# Side-chain changes in a minibinder against an IrrE N-terminal-like domain

The target was an IrrE N-terminal-like domain-containing protein from Clostridia.

Target sequence: MNKLFDIYADLHEAGVRMFDCEVGFAKAVTVELDDQFAVFIDPSQLSDSAEEACVVAHEAGHIMTGATHRVDSPLDLITRHERRAERWAIERLLPFDELCCALRAGIREPWELAEHFNLPPEFVVRALHFYQETRGFLCSQTEARNVLAFFGHVDI

Starting binder: QSIDEKFIEVLKLLIELQNSIHNNDEVVIEILKPLIKKKVRIHSSGGKYLNKYIRKFFQKLKLKKQ

Predicted complex (target, then binder):
Amino acid sequence: MNKLFDIYADLHEAGVRMFDCEVGFAKAVTVELDDQFAVFIDPSQLSDSAEEACVVAHEAGHIMTGATHRVDSPLDLITRHERRAERWAIERLLPFDELCCALRAGIREPWELAEHFNLPPEFVVRALHFYQETRGFLCSQTEARNVLAFFGHVDI
Amino acid sequence: QSIDEKFIEVLKLLIELQNSIHNNDEVVIEILKPLIKKKVRIHSSGGKYLNKYIRKFFQKLKLKKQ
Repeated sequence: MNKLFDIYADLHEAGVRMFDCEVGFAKAVTVELDDQFAVFIDPSQLSDSAEEACVVAHEAGHIMTGATHRVDSPLDLITRHERRAERWAIERLLPFDELCCALRAGIREPWELAEHFNLPPEFVVRALHFYQETRGFLCSQTEARNVLAFFGHVDI
Repeated sequence: QSIDEKFIEVLKLLIELQNSIHNNDEVVIEILKPLIKKKVRIHSSGGKYLNKYIRKFFQKLKLKKQ
């Protein structure tokens, strides 16, 4: 919950307009118009605050990294923008140092981490894969071994 | 008039676009024109691929013009 409030505060300080409404076609949509941003959030499609955090953080990731695109932008640019936004969201909601601290404290299973961080389990799994690919060899061997050991079907 | 009203107008166009994706090209074009003219930038979350659909549709139109 605290990280979600921090993201909303960051968006407000950036001048982003926030709307709750029945979007329908998506859980959230970000619009940039005249160098200003609006985020429309569809609460009817959000099951809990954990899901809200992921959706809001992803949209904030587009805004904070400048990873927005025109309706006629190339597909490969859209894909790169999605990766940039996802990275921002992972690092904001589940910072690597906080992940490592939780692992050392014995919070190891994806469902335990999800409960600890108040995030959807599928988001936690994506974050663990992201950190395995990007930081698994950059942290201490003990921390890297601990992270890799938590993938339930991964042979360490 | 207000910036909020402008944003709501864009959202209405996006909803209309989503509801019209199976219509003929002329209907989709008329919805896309104001979005392109306003230089709207968009992204959406939640498993619906509106941005990718718009992208592929626009590429289809470019091929027809050739």

Every structure and effect reported here was computed rather than measured.

## Design 1: Leu14→Phe and Gln18→Leu

Leu14→Phe with Gln18→Leu produced weaker predicted binding than the starting binder, which remained the running best. Both positions, in the binder's first helix, had rested against target Phe25. Leu18 kept that contact and added target Val23, while Phe14 moved to target Val29, Val31 and Phe40. The larger ring may have disturbed the fit, but neither change was tested alone.

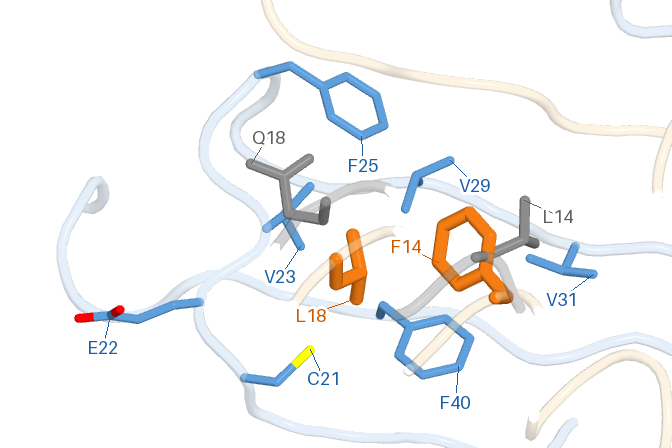
Leu14→Phe and Gln18→Leu near target Val23, Phe25, Val29, Val31 and Phe40, with old side chains gray, new ones orange and target residues blue. The close-ups each come from a single predicted structure, whose polar contacts are dashed; a bond that most other predictions lack is treated as absent in the text.

## Design 2: Ser45→Lys and Arg55→His

The binder with Ser45→Lys and Arg55→His roughly matched the running best in predicted binding and was not retained. Lys45, in a loop, lost serine's side-chain hydrogen bond to target Glu59 and lay against target Val55 and His58, near the like-charged Arg126. In the third helix, His55 kept only target Leu75 from arginine's broad contact with that region. A new backbone hydrogen bond between binder Val40 and target Val71 may have offset these losses.

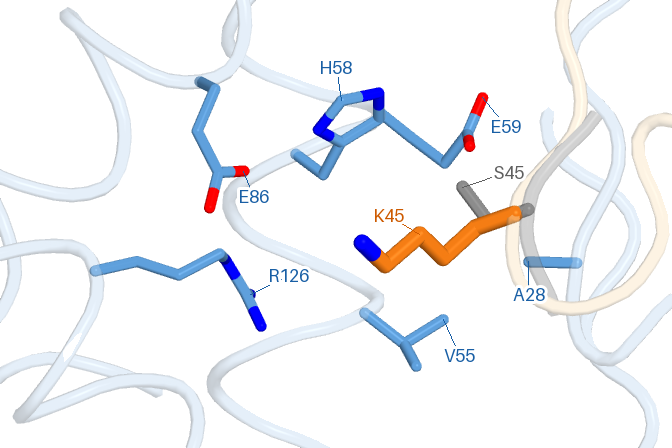
Ser45→Lys among target Val55, His58, Glu59 and Arg126.

## Design 3: Asp4→Glu and Ile54→Leu

Asp4→Glu and Ile54→Leu left the predicted interaction essentially unaltered and were not kept. Glu4, in the first helix, preserved the salt bridge to target Arg17 and the contact with Phe19, as expected of a similar acid. Leu54, in the third helix, lost isoleucine's contact with target Val71 at no evident cost.

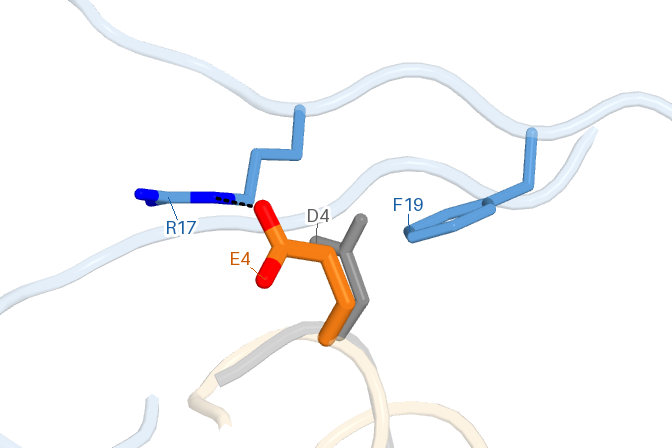
Asp4→Glu beside target Arg17 and Phe19.

## Design 4: Ile8→Phe and Gln18→Phe

Against the running best, Ile8→Phe and Gln18→Phe were predicted to make a better binder, and both were carried forward. Ile8 had only grazed target Phe40, whereas Phe8 reached from the first helix to both Phe19 and Phe40. Phe18 lay against target Phe25, as glutamine had. Aromatic rings plausibly covered this nonpolar surface more fully, although their separate contributions were unresolved.

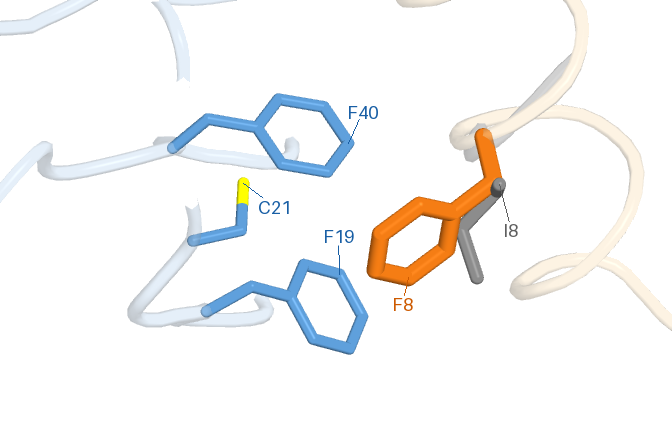
Ile8→Phe with target Phe19, Cys21 and Phe40.

## Design 5: Phe7→Gln, Val40→Ser and Phe58→Leu

Phe7→Gln, Val40→Ser and Phe58→Leu produced far weaker predicted binding and were discarded. The complex could not be modelled reliably, so no new contacts could be assigned. Binder Phe7 had nestled among target Arg17, Val31, Leu33, Gln36, Phe37, Ala38 and Phe40. Binder Val40 had been marginal, and Phe58 had touched target Asp72. Replacing the deeply engaged ring at position 7 with a polar amide was the likeliest cause, though it was not isolated.

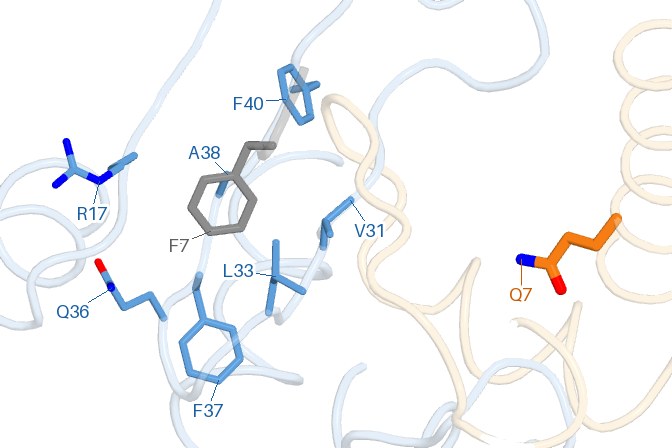
Phe7→Gln laid onto the earlier pose, among target Arg17, Val31, Leu33, Phe37 and Phe40.

## Design 6: Ile15→Leu and Gly46→Ser

The binder with Ile15→Leu and Gly46→Ser was predicted to underperform the running best and was set aside. Leu15 kept the first helix's contact with target Phe25. Ser46, at the start of the third helix, only skimmed target Ala26 and its neighbours, much like glycine. Binder Ser45 lost hydrogen bonds to target Lys27 and Glu59, but the changed residues' own contacts did not explain the decline.

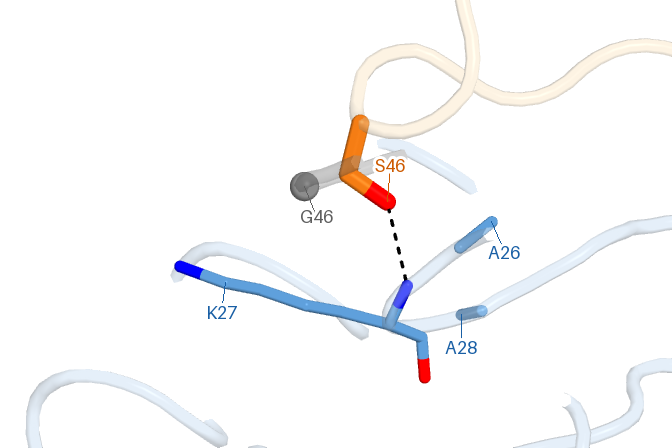
Gly46→Ser near target Ala26, Lys27 and Ala28.

## Design 7: Leu11→Phe, Val40→Asp and Ser45→Gln

Leu11→Phe, Val40→Asp and Ser45→Gln weakened the predicted interaction and were not kept. Phe11 extended the first helix's contact from target Phe40 to Cys21, Val23 and Val29. However, Asp40 placed a loop charge against the nonpolar target Leu33, and Gln45 traded hydrogen bonds to target Lys27, Ala28 and Glu59 for contact with His58. Binder Arg41 also lost its bond to the backbone of target Thr68. These loop effects may have outweighed the added packing.

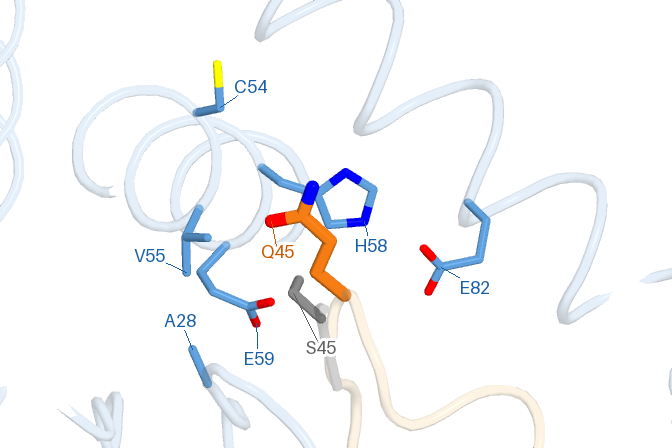
Ser45→Gln near target Ala28, His58 and Glu59.

## Design 8: Leu11→Gln and Phe58→Lys

Against the running best, Leu11→Gln and Phe58→Lys were predicted to give a poorer binder, and both were dropped. Gln11 still touched target Phe40 and added a hydrogen bond to the backbone of Glu22. Lys58, in the third helix, stayed against target Asp72 and bonded to its backbone. Binder Ile15 lost contact with target Phe25. The new bonds may not have repaid placing an amide on a nonpolar surface.

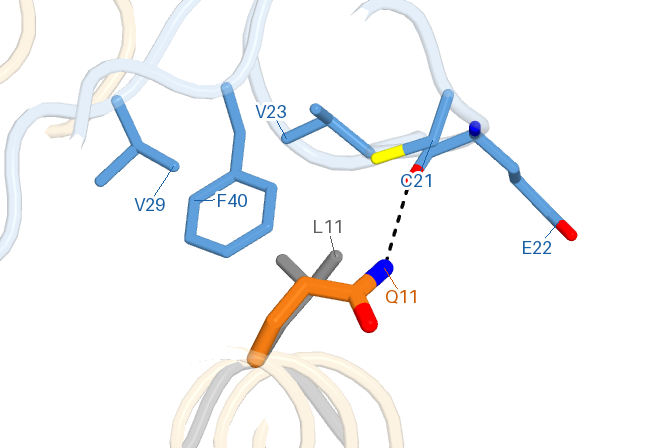
Leu11→Gln with target Cys21, Glu22, Val23, Val29 and Phe40.

## Design 9: Leu32→Ile, His43→Gly and Ile54→Leu

Leu32→Ile, His43→Gly and Ile54→Leu produced tighter predicted binding and entered the running best. Position 32, in the second helix, made no lasting target contact before or after, and Leu54 loosened the contact with target Val71. Gly43, in the binder's strand, kept the backbone pairing with target Thr30 but gave up histidine's side-chain contacts, including a hydrogen bond to target His62.

Nearby, binder Arg41 gained a salt bridge to target Glu32 and a hydrogen bond to Thr68, while binder Ser45 lost several hydrogen bonds. Removing the histidine may have let the strand settle better. Ile54→Leu had appeared neutral in design 3, but Leu32→Ile could also have contributed.

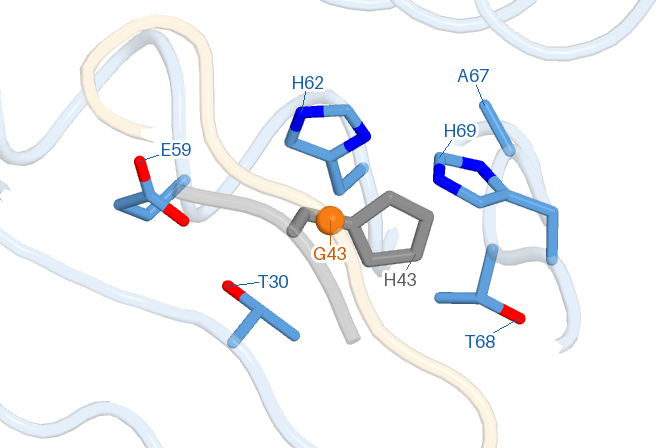
His43→Gly near target Thr30, His62, Thr68 and His69.

## Design 10: Gly43→Ser, Arg55→His and Phe58→Lys

The binder with Gly43→Ser, Arg55→His and Phe58→Lys was predicted to match the running best approximately and did not replace it. Ser43 kept the pairing with target Thr30, bonded to Glu59 and touched His62. His55 retained target Leu75, and Lys58 retained target Asp72 while bonding to the backbone of Ser73. Position 43 thus seemed to accept a small side chain. The tolerance of Lys58 pointed to the changes at other positions in designs 5 and 8.

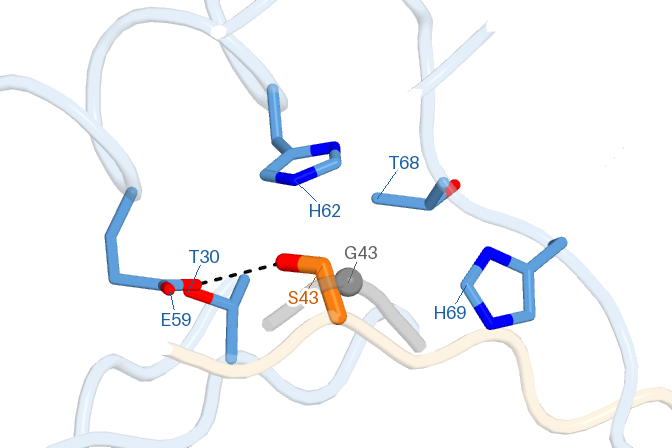
Gly43→Ser with target Thr30, Glu59 and His62.

## Design 11: Asn51→Trp and Arg55→Met

Asn51→Trp and Arg55→Met, both in the third helix, left the predicted interaction about the same and were not adopted. Trp51 added target His69 and Val71 to asparagine's contact with Ile78, and Met55 touched target Leu75 as arginine had. The extra nonpolar bulk brought no evident benefit, and position 55 appeared not to need its charge.

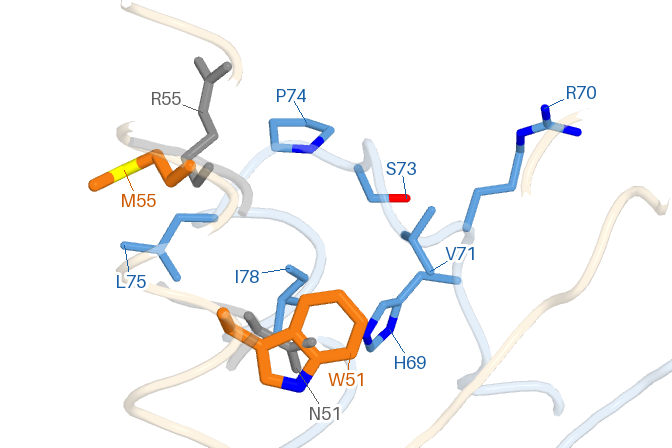
Asn51→Trp and Arg55→Met near target His69, Val71, Leu75 and Ile78.

## Design 12: Ile3→Gln and Ile15→Val

Against the running best, Ile3→Gln and Ile15→Val left the binder effectively unchanged in predicted affinity, and neither was kept. Gln3 still met target Arg17 and Gln36, polar partners compatible with an amide at the tip of the first helix. The shorter Val15 still reached target Phe25.

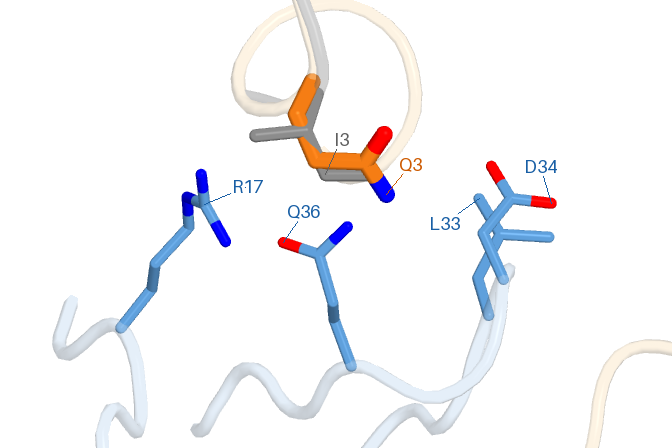
Ile3→Gln near target Arg17, Leu33, Asp34 and Gln36.

## Design 13: Gly46→Thr and Gly47→Met

Gly46→Thr with Gly47→Met produced tighter predicted binding, and both were carried forward. Thr46 remained at the fringe of target Phe25 and Ala26. Met47 reached target His69, where glycine had only brushed Ala26, and binder Asn51 gained a hydrogen bond to the backbone of target Ser73. The methionine probably filled unused space, although replacing two flexible glycines might also have steadied the start of the third helix.

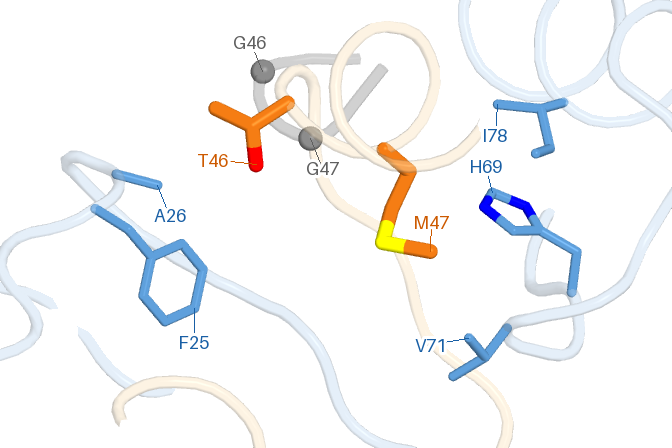
Gly46→Thr and Gly47→Met with target Phe25, Ala26, His69, Val71 and Ile78.

## Design 14: Ile36→Arg and Asn51→Lys

The binder with Ile36→Arg and Asn51→Lys fell short of the running best in predicted binding and was discarded. Arg36, in the second helix, turned a packing contact with target Asp72 into a salt bridge. Lys51 kept asparagine's partners and added target Pro74 and a bond to the backbone of Asp72. Binder Phe8 lost contact with target Cys21, but the contacts did not clearly explain the result.

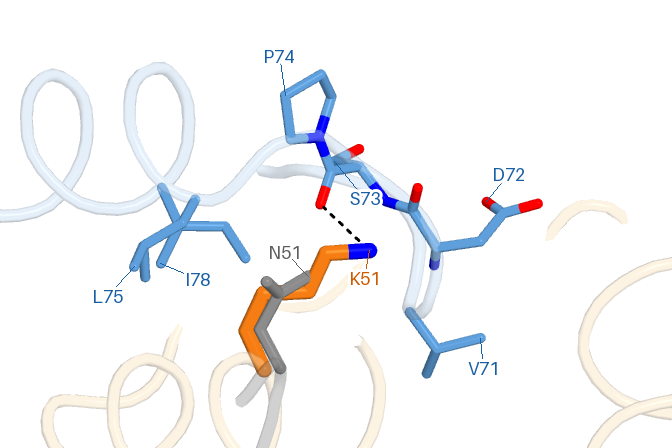
Asn51→Lys beside target Asp72, Ser73, Pro74, Leu75 and Ile78.

## Design 15: Ser44→Tyr and Met47→Ser

Ser44→Tyr and Met47→Ser weakened the predicted interaction and were not retained. Tyr44, in the loop after the strand, turned glancing contacts into packing against target Val29 and a backbone bond to His62. Ser47 no longer reached target His69, and binder Asn51 lost its bond to target Ser73. This reversal of the gains in design 13 supported a role for Met47, though the bulky tyrosine might have shared responsibility.

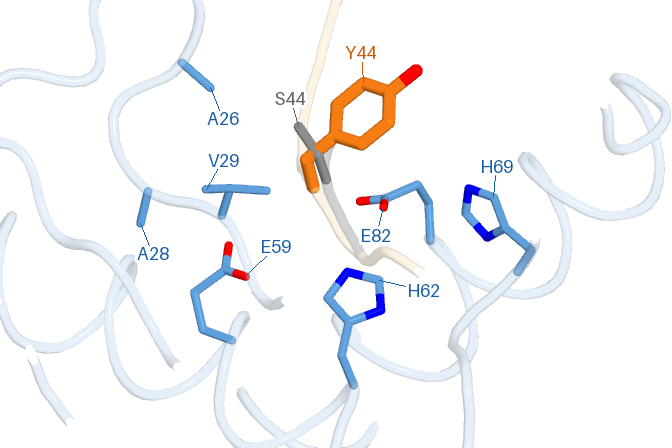
Ser44→Tyr among target Ala28, Val29, His62 and Glu82.

## Design 16: Asp4→Gln, Phe18→Asp and Lys39→Tyr

Against the running best, Asp4→Gln, Phe18→Asp and Lys39→Tyr were predicted to give a far poorer binder and were dropped. Gln4 kept target Phe19 but lost the salt bridge to Arg17, and Asp18 set a charge against the ring of target Phe25. Tyr39, in the loop before the strand, no longer touched the like-charged target Arg70. Binder Met47 also lost target His69. Both first-helix changes were chemically unfavorable and plausibly drove the decline.

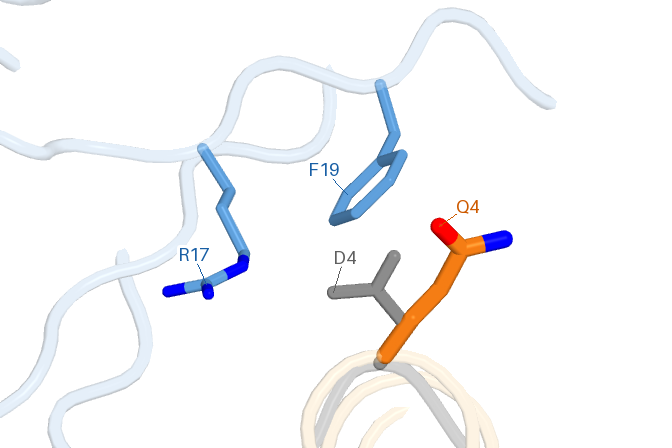
Asp4→Gln beside target Arg17 and Phe19.

## Design 17: Lys38→Asp and Lys48→Glu

Lys38→Asp with Lys48→Glu produced weaker predicted binding, leaving the running best in place. Asp38, in the second helix, formed a salt bridge to target Arg70 where lysine had only grazed Leu33. Glu48, in the third helix, lost lysine's contacts with target Leu75 and Thr79. Binder Leu35, Arg41 and Asn51 also lost interactions along the target loop from Thr68 to Ser73, which the new salt bridge apparently did not repay.

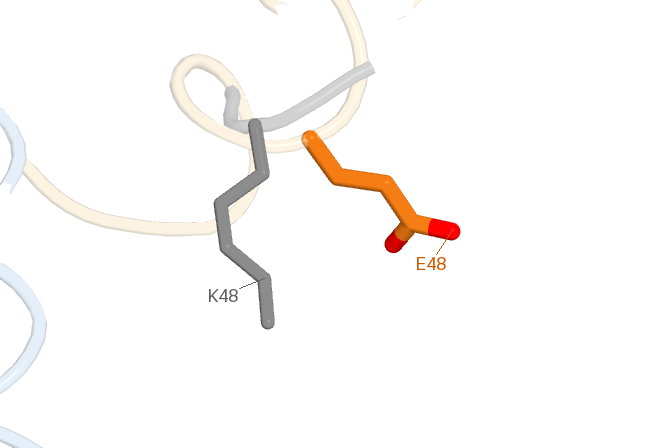
Lys48→Glu, with the old binder laid onto the new pose and no target residue close enough to be drawn.

## The overall best design

Design 13 was the best overall, with a confidently modelled interface and far stronger predicted binding than the starting binder. It carried Ile8→Phe, Gln18→Phe, Leu32→Ile, His43→Gly, Gly46→Thr, Gly47→Met and Ile54→Leu.

Final binder: QSIDEKFFEVLKLLIELFNSIHNNDEVVIEIIKPLIKKKVRIGSSTMKYLNKYLRKFFQKLKLKKQ

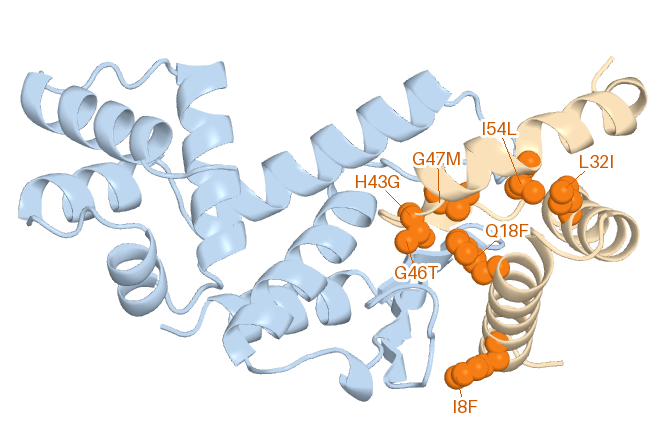
The final complex, with the target pale blue, the binder pale orange and side chains that differ from the start shown as orange spheres.

## What the predictions favored

Because changes came in groups, preferences at single positions remained inferences. The predictions favored a nonpolar face on the binder's first helix: Phe7 in the site around target Val31, Leu33 and Phe40, Phe8 against target Phe19 and Phe40, leucines at 11 and 14, and Ile or Val at 15 and Phe at 18 against target Phe25. An acid at binder position 4 suited target Arg17.

They also favored a binder strand, residues 41 to 43, paired through its backbone with target Thr30, Glu32 and His69, with Arg41 bridging to Glu32 and Gly or Ser at 43. In the third helix, the preferred arrangement put Met47 against target His69 and Lys48 against target Leu75 and Thr79. Binder positions 3, 54, 55 and 58 tolerated substitution.

The predictions argued against polar or charged replacements for binder Phe7, Leu11 and Phe18, removing the acid at 4, shortening Met47 and reversing the charge at 48. Designs that added salt bridges to target Arg70 or Asp72 were not predicted to bind better.